# Substitutions in a nanobody against a putative quinol monooxygenase

The target was a putative quinol monooxygenase from Rosenbergiella epipactidis, and its site posed a problem of mixed chemistry. On this mostly helical surface, small alanines and branched hydrophobic side chains lay among histidines and residues of both charges. A binder had to cover the nonpolar patches without stranding the polar groups beside them.

All structures and outcomes here are predictions from a structural model and have not been verified by experiment.

Target sequence: MTVEILARLKTKPEYAQTAHELLLRIVNETHKEEGCEEYQLHVDVEHCHHFVMTEKWRSQSDLDKHSHSAHIEALKSVMDKYFTEFSLFNMTRLS

Starting nanobody sequence: DVQLVESGGGLVQPGGSLRLSCAASESIFRSFTVAWYRQGPGEQRELVAVIFADGYTIYADSVKGRFTISRDNAKNMVYLLMSNLRPEDTAVYYCNRNRRTPWGQGTQVTVSS

Co-folded model of the target and the binder:
């Protein structure tokens, strides 16, 4: 059963560029993971420090392995330094 | 199916240095992010340092300024240079790229006077 995720990330304004570059590195690493079907980073055009990651995973097991990957653990280690908000939503596509 | 093998641990005095090595059995290793972890007595495994494929690094606060992670893609190696070691750095050290890669045996680092 595929899993669809929306992650919302809000950076501290002074870290917006640094966080953006780290998130792009994470996108590149995540595309190499087995079971990653979509992993795309967006920025709010009106708020340059608000990001959205849209994700699709082959299975919950693949998503769980992703959450413990080195690149995600790296993100977690700097979360409080770069970000003021992080929210995850499990989604079902309606269209 | 890629195995990572740790080496270079040992007994060292406080303030001393060690370099740990992480070797892969396959050359695909140089395409991936690799991290060092450690597990002290009775503790959970914790992240120490990360190196991305492009060489970008991130460190846990507890080791920042004392440890250096690096990679040598020609040799399929990742290293952890540990300087100014403290007793609280005593642990089994492991390298890995994600939980899909089996954990190796680790390498014991003991910092003791």
């Amino acid at each position: 059963m595929t899993v669809e995720i929306l992650a919302r990330l809000k950076t501290k304004p002074e870290y917006a560029q640094t966080a953006h570059e780290l998130l792009l590195r994470i996108v590149n690493e995540t595309h190499k993971e087995e079971g990653c079907e979509e992993y795309q980073l967006h920025v709010d055009v009106e708020h340059c420090h608000h990001f959205v990651m849209t994700e699709k995973w082959r299975s919950q097991s693949d998503l769980d392995k992703h959450s413990h990957s080195a690149h995600i653990e790296a993100l977690k280690s700097v979360m409080d330094k770069y970000f003021t908000e992080f929210s995850l939503f499990n989604m079902t596509r309606l269209s | 199916d890629v195995q990572l093998v740790e080496s270079g641990g040992g007994l060292v005095q406080p303030g001393g240095s060690l370099r740990l090595s992480c070797a892969a059995s396959e050359s695909i290793f140089r395409s991936f992010t690799v991290a060092w972890y450690r597990q002290g007595p009775g503790e959970q495994r914790e992240l120490v340092a990360v190196i991305f494929a492009d060489g970008y690094t991130i460190y846990a606060d507890s080791v920042k300024g004392r440890f250096t992670i690096s990679r040598d893609n020609a040799k399929n190696m990742v290293y952890l240079l540990m300087s100014n070691l403290r007793p609280e750095d005593t642990a089994v050290y492991y390298c890995n790229r994600n939980r899909r890669t089996p954990w190796g045996q680790g390498t014991q680092v003991t910092v003791s006077s």

Residues are numbered sequentially along each chain, not by an antibody scheme. Each variant carried one substitution in the binder and was compared with the reference, the best design up to that point.

## Threonine 33 to tyrosine

Changing threonine 33 to tyrosine in CDR1 gave a much lower predicted affinity. Thr33 had hydrogen-bonded to target Glu29 and rested against Ala70. The variant could not be placed reliably, perhaps because a phenol ring needed more room than this spot offered.

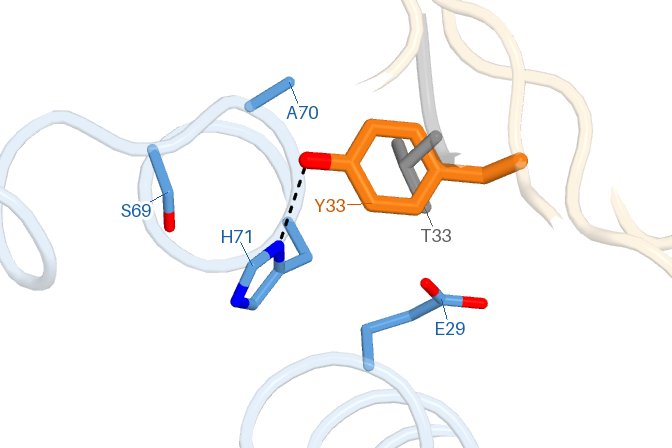
Threonine 33 to tyrosine, with the old side chain gray, the new one orange, and target Glu29, Ser69, Ala70 and His71 blue. Throughout, dashed lines are the polar contacts of just the one model drawn; only those that persist from model to model count as bonds in the text.

## Phenylalanine 52 to tryptophan

Predicted affinity was lower with phenylalanine 52 changed to tryptophan. This CDR2 phenyl ring had nestled among target Leu22, Arg25, Glu29, His71 and Ala74. The indole yielded no dependable pose and may have been too large for the space.

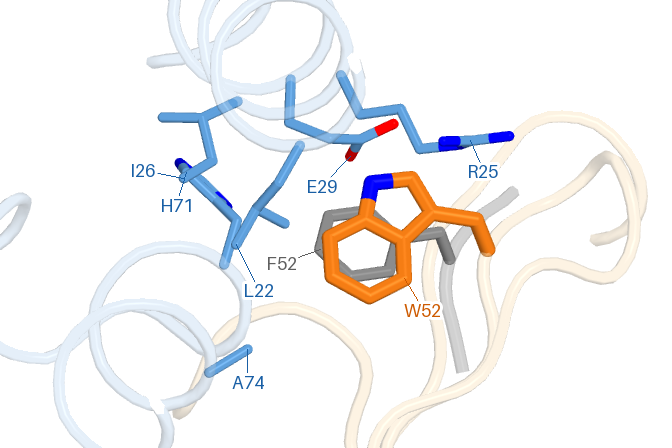
Phenylalanine 52 to tryptophan, with target Leu22, Arg25, Ile26, Glu29, His71 and Ala74.

## Aspartate 54 to threonine

Aspartate 54 to threonine, also in CDR2, left predicted affinity far lower. Asp54 had formed a salt bridge with target Arg25, which a neutral threonine could not do. The variant's placement was uncertain, consistent with the loss of an anchoring charge pair.

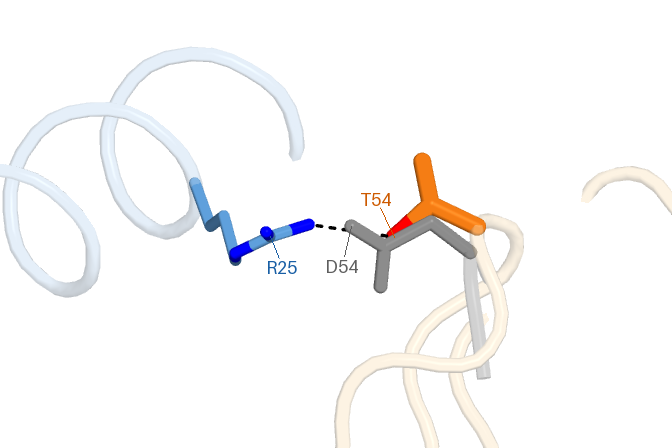
Aspartate 54 to threonine, with target Arg25.

## Phenylalanine 52 to threonine

With phenylalanine 52 changed to threonine, predicted affinity was much lower. No trustworthy pose emerged, but so short a side chain probably could not span the surface that the ring had covered between target Leu22 and His71.

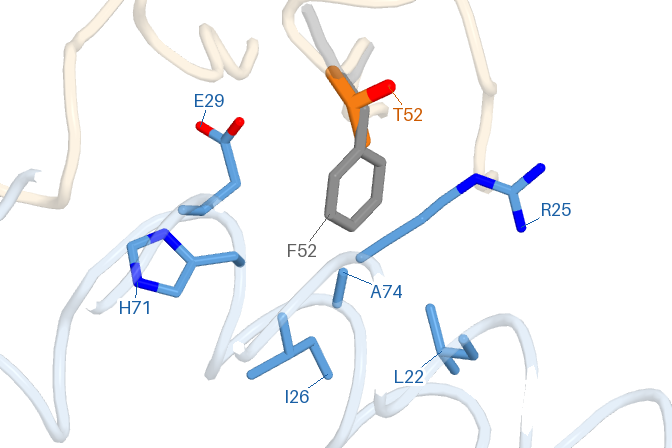
Phenylalanine 52 to threonine, overlaid on the earlier pose, with target Leu22, Arg25, Ile26, Glu29, His71 and Ala74.

## Valine 50 to leucine

Valine 50 to leucine in CDR2 left predicted affinity about the same. Val50 had touched target Ala74, whereas the longer leucine met Ala70 and binder Leu47 took up contact with Ala74. Meanwhile, binder Tyr37 lost its hold on target Glu73, and Thr33 lost its backbone hydrogen bond to Glu29. Gains and losses apparently balanced, and valine stayed.

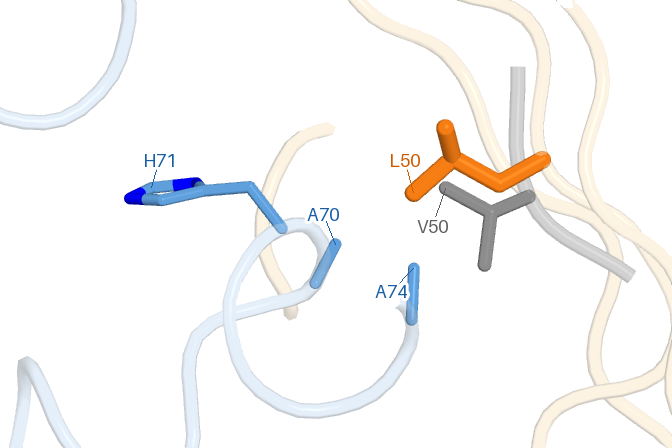
Valine 50 to leucine, with target Ala70, His71 and Ala74.

## Phenylalanine 52 to histidine

Predicted affinity was far lower after changing phenylalanine 52 to histidine. The binding mode was left unresolved. Imidazole is aromatic, but smaller and more polar than phenyl, and probably suited target Leu22 and Ala74 less well.

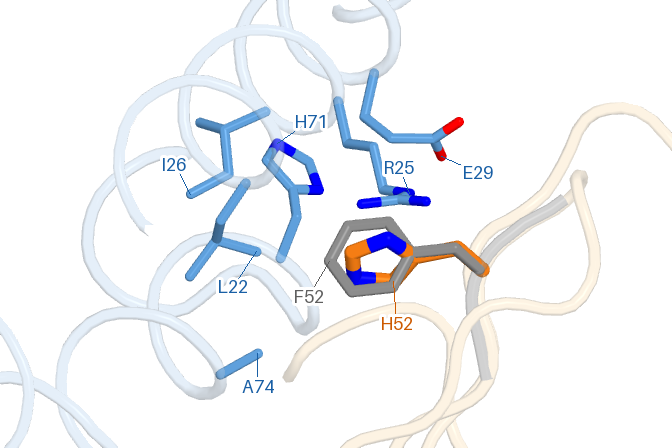
Phenylalanine 52 to histidine, overlaid on the earlier pose, with target Leu22, Arg25, Ile26, Glu29, His71 and Ala74.

## Phenylalanine 52 to aspartate

Phenylalanine 52 to aspartate resulted in a much lower predicted affinity. Again the binder had no reliable placement. Despite the nearby target Arg25, a carboxylate here would face nonpolar groups and the like charge of Glu29. Together, the replacements suggested that this position needed both the size and the nonpolar character of a phenyl ring.

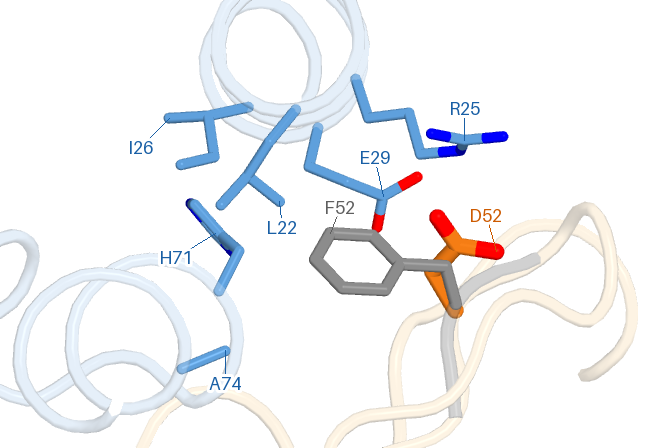
Phenylalanine 52 to aspartate, overlaid on the earlier pose, with target Leu22, Arg25, Ile26, Glu29, His71 and Ala74.

## Arginine 97 to isoleucine

In CDR3, arginine 97 to isoleucine made little difference to predicted affinity. Arg97 had shared a main-chain hydrogen bond with target Ala70, which isoleucine only grazed. Binder Tyr37 also packed less closely against target Glu73. Neither loss seemed to matter much in this design, and arginine was retained.

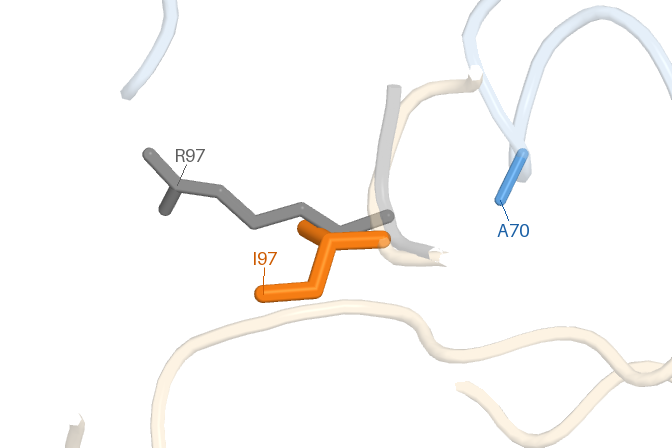
Arginine 97 to isoleucine, with target Ala70.

## Arginine 100 to serine

Predicted affinity was higher with arginine 100 changed to serine. This CDR3 arginine had made a salt bridge to target Glu34 and a hydrogen bond to its backbone, while serine merely brushed Lys65. These contacts did not explain the gain, although losing the long side chain may have let the binder settle differently. The variant became the reference.

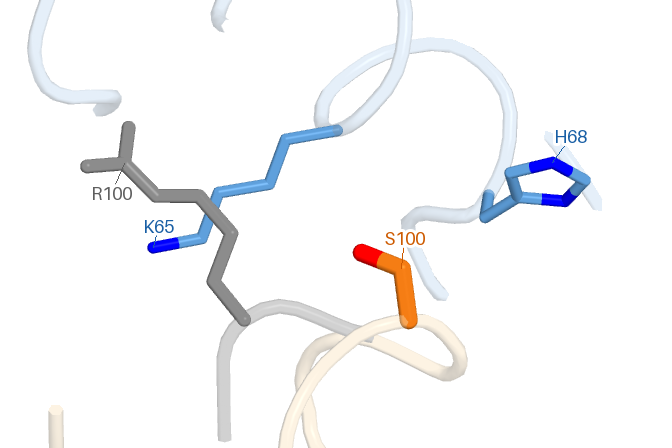
Arginine 100 to serine, with the old binder overlaid on the new pose, beside target Lys65 and His68.

## Alanine 53 to threonine

Alanine 53 to threonine in CDR2 gave a much higher predicted affinity. Alanine had scarcely reached target Glu29 and Lys32, but threonine hydrogen-bonded to both and lay against Glu29. A hydroxyl can both donate and accept hydrogen bonds, which probably suited this oppositely charged pair. Binder Phe52 also gained contact with target Ile26, and binder Asn98 with target His68. Thr53 joined Ser100 in the reference.

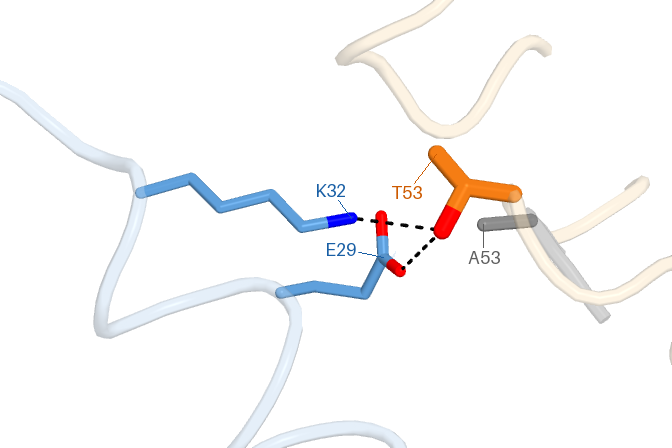
Alanine 53 to threonine, with target Glu29 and Lys32.

## Asparagine 96 to glutamate

The variant with asparagine 96 changed to glutamate had lower predicted affinity. Both side chains at this CDR3 position made only marginal contact with target Ala70, so the contacts offered no explanation. An added charge without a partner was one possible cause.

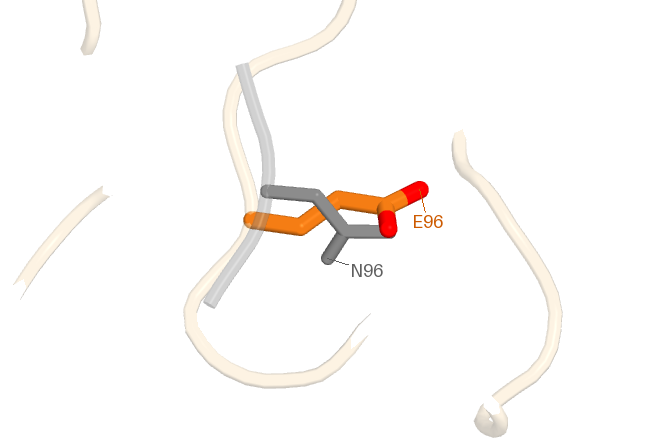
Asparagine 96 to glutamate, with no target residue close enough to be drawn.

## Arginine 99 to tyrosine

Changing arginine 99 to tyrosine in CDR3 made predicted affinity far lower. In the reference, Arg99 had formed a salt bridge with target Glu73 and a main-chain hydrogen bond with His68. Tyrosine leaned against His68 but kept neither bond. Although binder Thr33 gained packing against target Glu29, Thr53 lost its hydrogen bond to Lys32 and Phe52 drew away from Ile26, suggesting a disturbance that spread to CDR2.

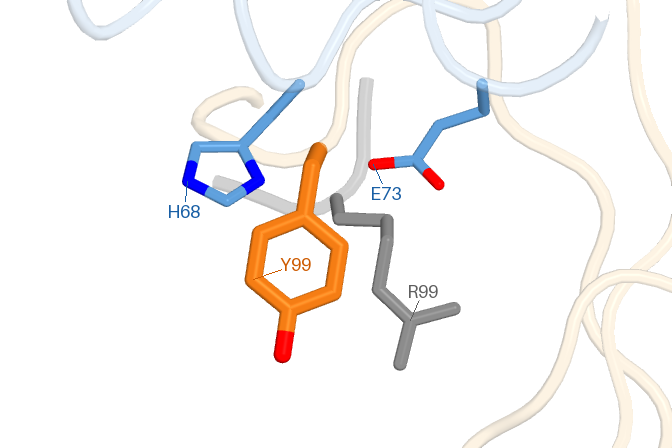
Arginine 99 to tyrosine, with target His68 and Glu73.

## Aspartate 54 to asparagine

Predicted affinity was much lower for aspartate 54 to asparagine. The salt bridge to target Arg25 gave way to a glancing contact. Asparagine has nearly the shape of aspartate, so this result, like the earlier one with threonine, pointed to the negative charge as the important feature.

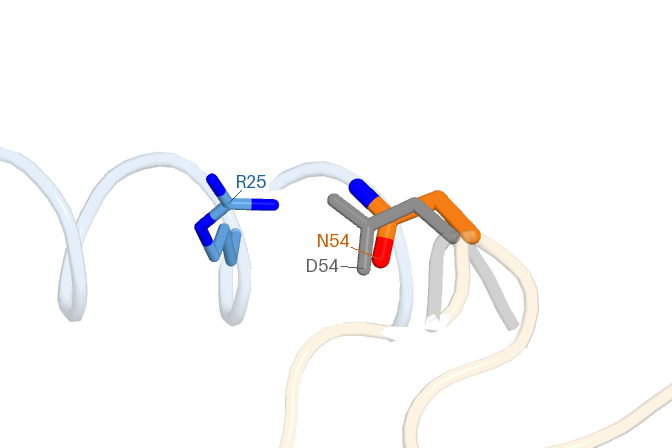
Aspartate 54 to asparagine, with target Arg25.

## Arginine 97 to leucine

Arginine 97 to leucine produced a far lower predicted affinity. It removed a positive charge near target Lys65, but also the main-chain hydrogen bond to Ala70. Binder Asn98 traded its hydrogen bond to the Lys65 backbone for one to Glu29, while the Phe52 contact with Ile26 and the Thr53 bond to Lys32 disappeared. Isoleucine had been tolerated in the starting design, so the cost may have reflected leucine's shape or the newer contacts that were now at stake.

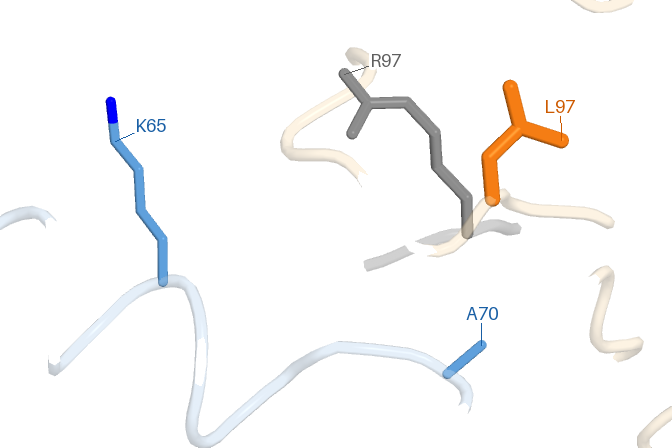
Arginine 97 to leucine, with target Lys65 and Ala70.

## Threonine 33 to alanine

With threonine 33 changed to alanine, predicted affinity was higher. Thr33 had hydrogen-bonded to target Glu29 and pressed against Ala70 and His71, all of which alanine touched only lightly. However, binder Thr53 gained a backbone hydrogen bond to Glu29, and binder Val50 met Ala70. A smaller residue may have let its neighbors seat better, which also fitted the result with tyrosine. Ala33 was carried into the reference.

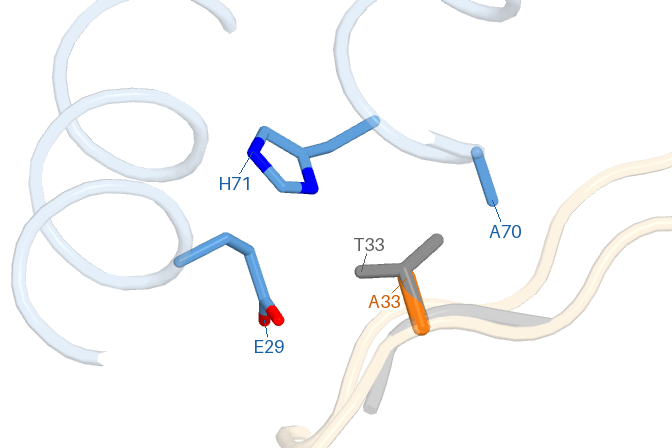
Threonine 33 to alanine, with target Glu29, Ala70 and His71.

## Tyrosine 56 to arginine

Tyrosine 56 to arginine in CDR2 left predicted affinity much lower. The ring had lain against target Arg25, where another arginine would probably be repelled. Arg56 instead skimmed target Ala16, Gln17, His20 and Cys48, suggesting that the binder had moved. Binder Asp1 lost its salt bridge to Lys65, and Phe52 and Ser100 lost their contacts with Ile26 and His68, respectively.

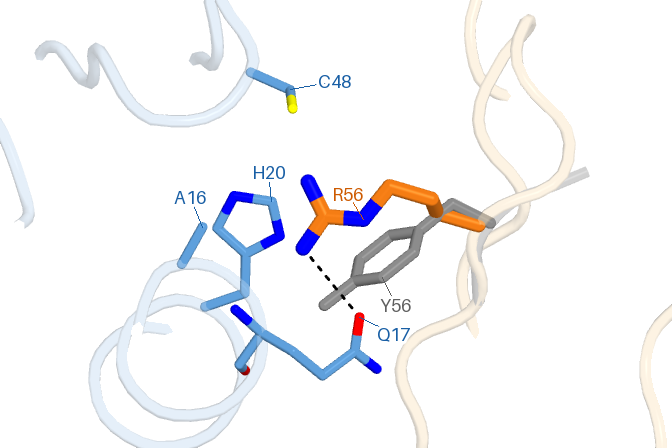
Tyrosine 56 to arginine, with the old binder overlaid on the new pose, beside target Ala16, Gln17, His20 and Cys48.

## Alanine 35 to leucine

Predicted affinity was lower when CDR1 carried alanine 35 to leucine. Alanine had hardly met target Ala70, whereas leucine reached both Ala70 and Glu73. However, binder Asp1 lost its salt bridge to target Lys65, and Asn98 no longer lay against that lysine. The extra bulk may have wedged the surfaces apart.

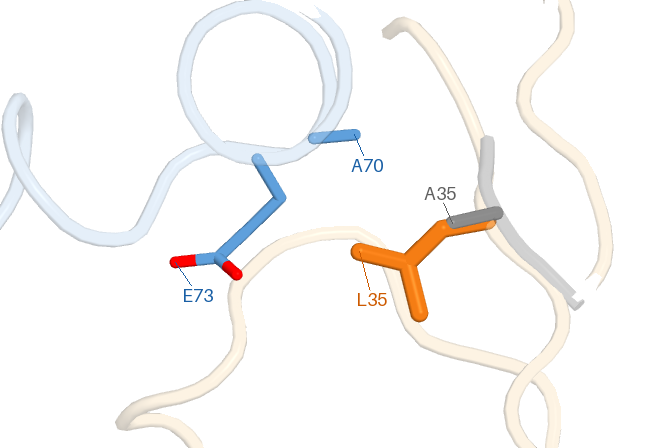
Alanine 35 to leucine, with target Ala70 and Glu73.

## The resulting design and the site's preferences

The best design combined arginine 100 to serine, alanine 53 to threonine and threonine 33 to alanine. Its predicted affinity was much higher than that of the starting nanobody, and its interface was modelled with confidence.

Final nanobody sequence: DVQLVESGGGLVQPGGSLRLSCAASESIFRSFAVAWYRQGPGEQRELVAVIFTDGYTIYADSVKGRFTISRDNAKNMVYLLMSNLRPEDTAVYYCNRNRSTPWGQGTQVTVSS

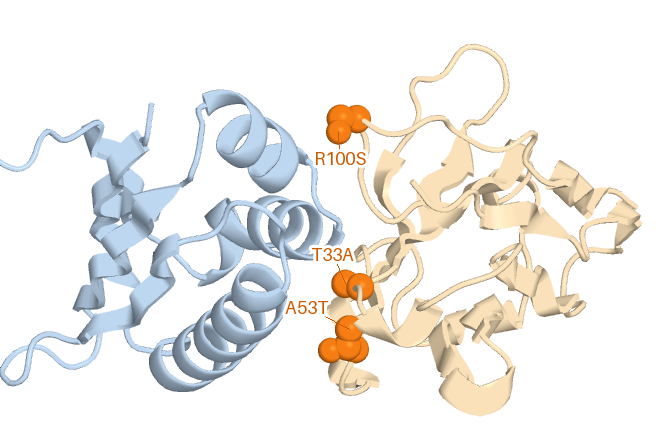
The final complex, with the target pale blue, the binder pale orange and the side chains that differ from the start as orange spheres.

The predictions favored an interface centered on CDR2. Binder position 52 called for a phenyl ring among target Leu22, Ile26, His71 and Ala74, and position 53 for a small hydrogen-bonding side chain between Glu29 and Lys32. Target Arg25 was best served by a negative charge at binder position 54 and an aromatic ring at 56. Binder Val50 and Ile58 covered the nonpolar strip of target Ala70, Ala74 and Val78.

In CDR3, the predictions favored keeping Arg97 and Arg99, whose backbones bonded to target Ala70 and His68, along with Asn96 and a small residue at 100. Small side chains also did best at binder positions 33 and 35, facing Ala70. The changes to avoid were added bulk at those two positions, a larger or more polar residue at 52, a neutral one at 54, a positive one at 56, an acid at 96, leucine at 97 and tyrosine at 99.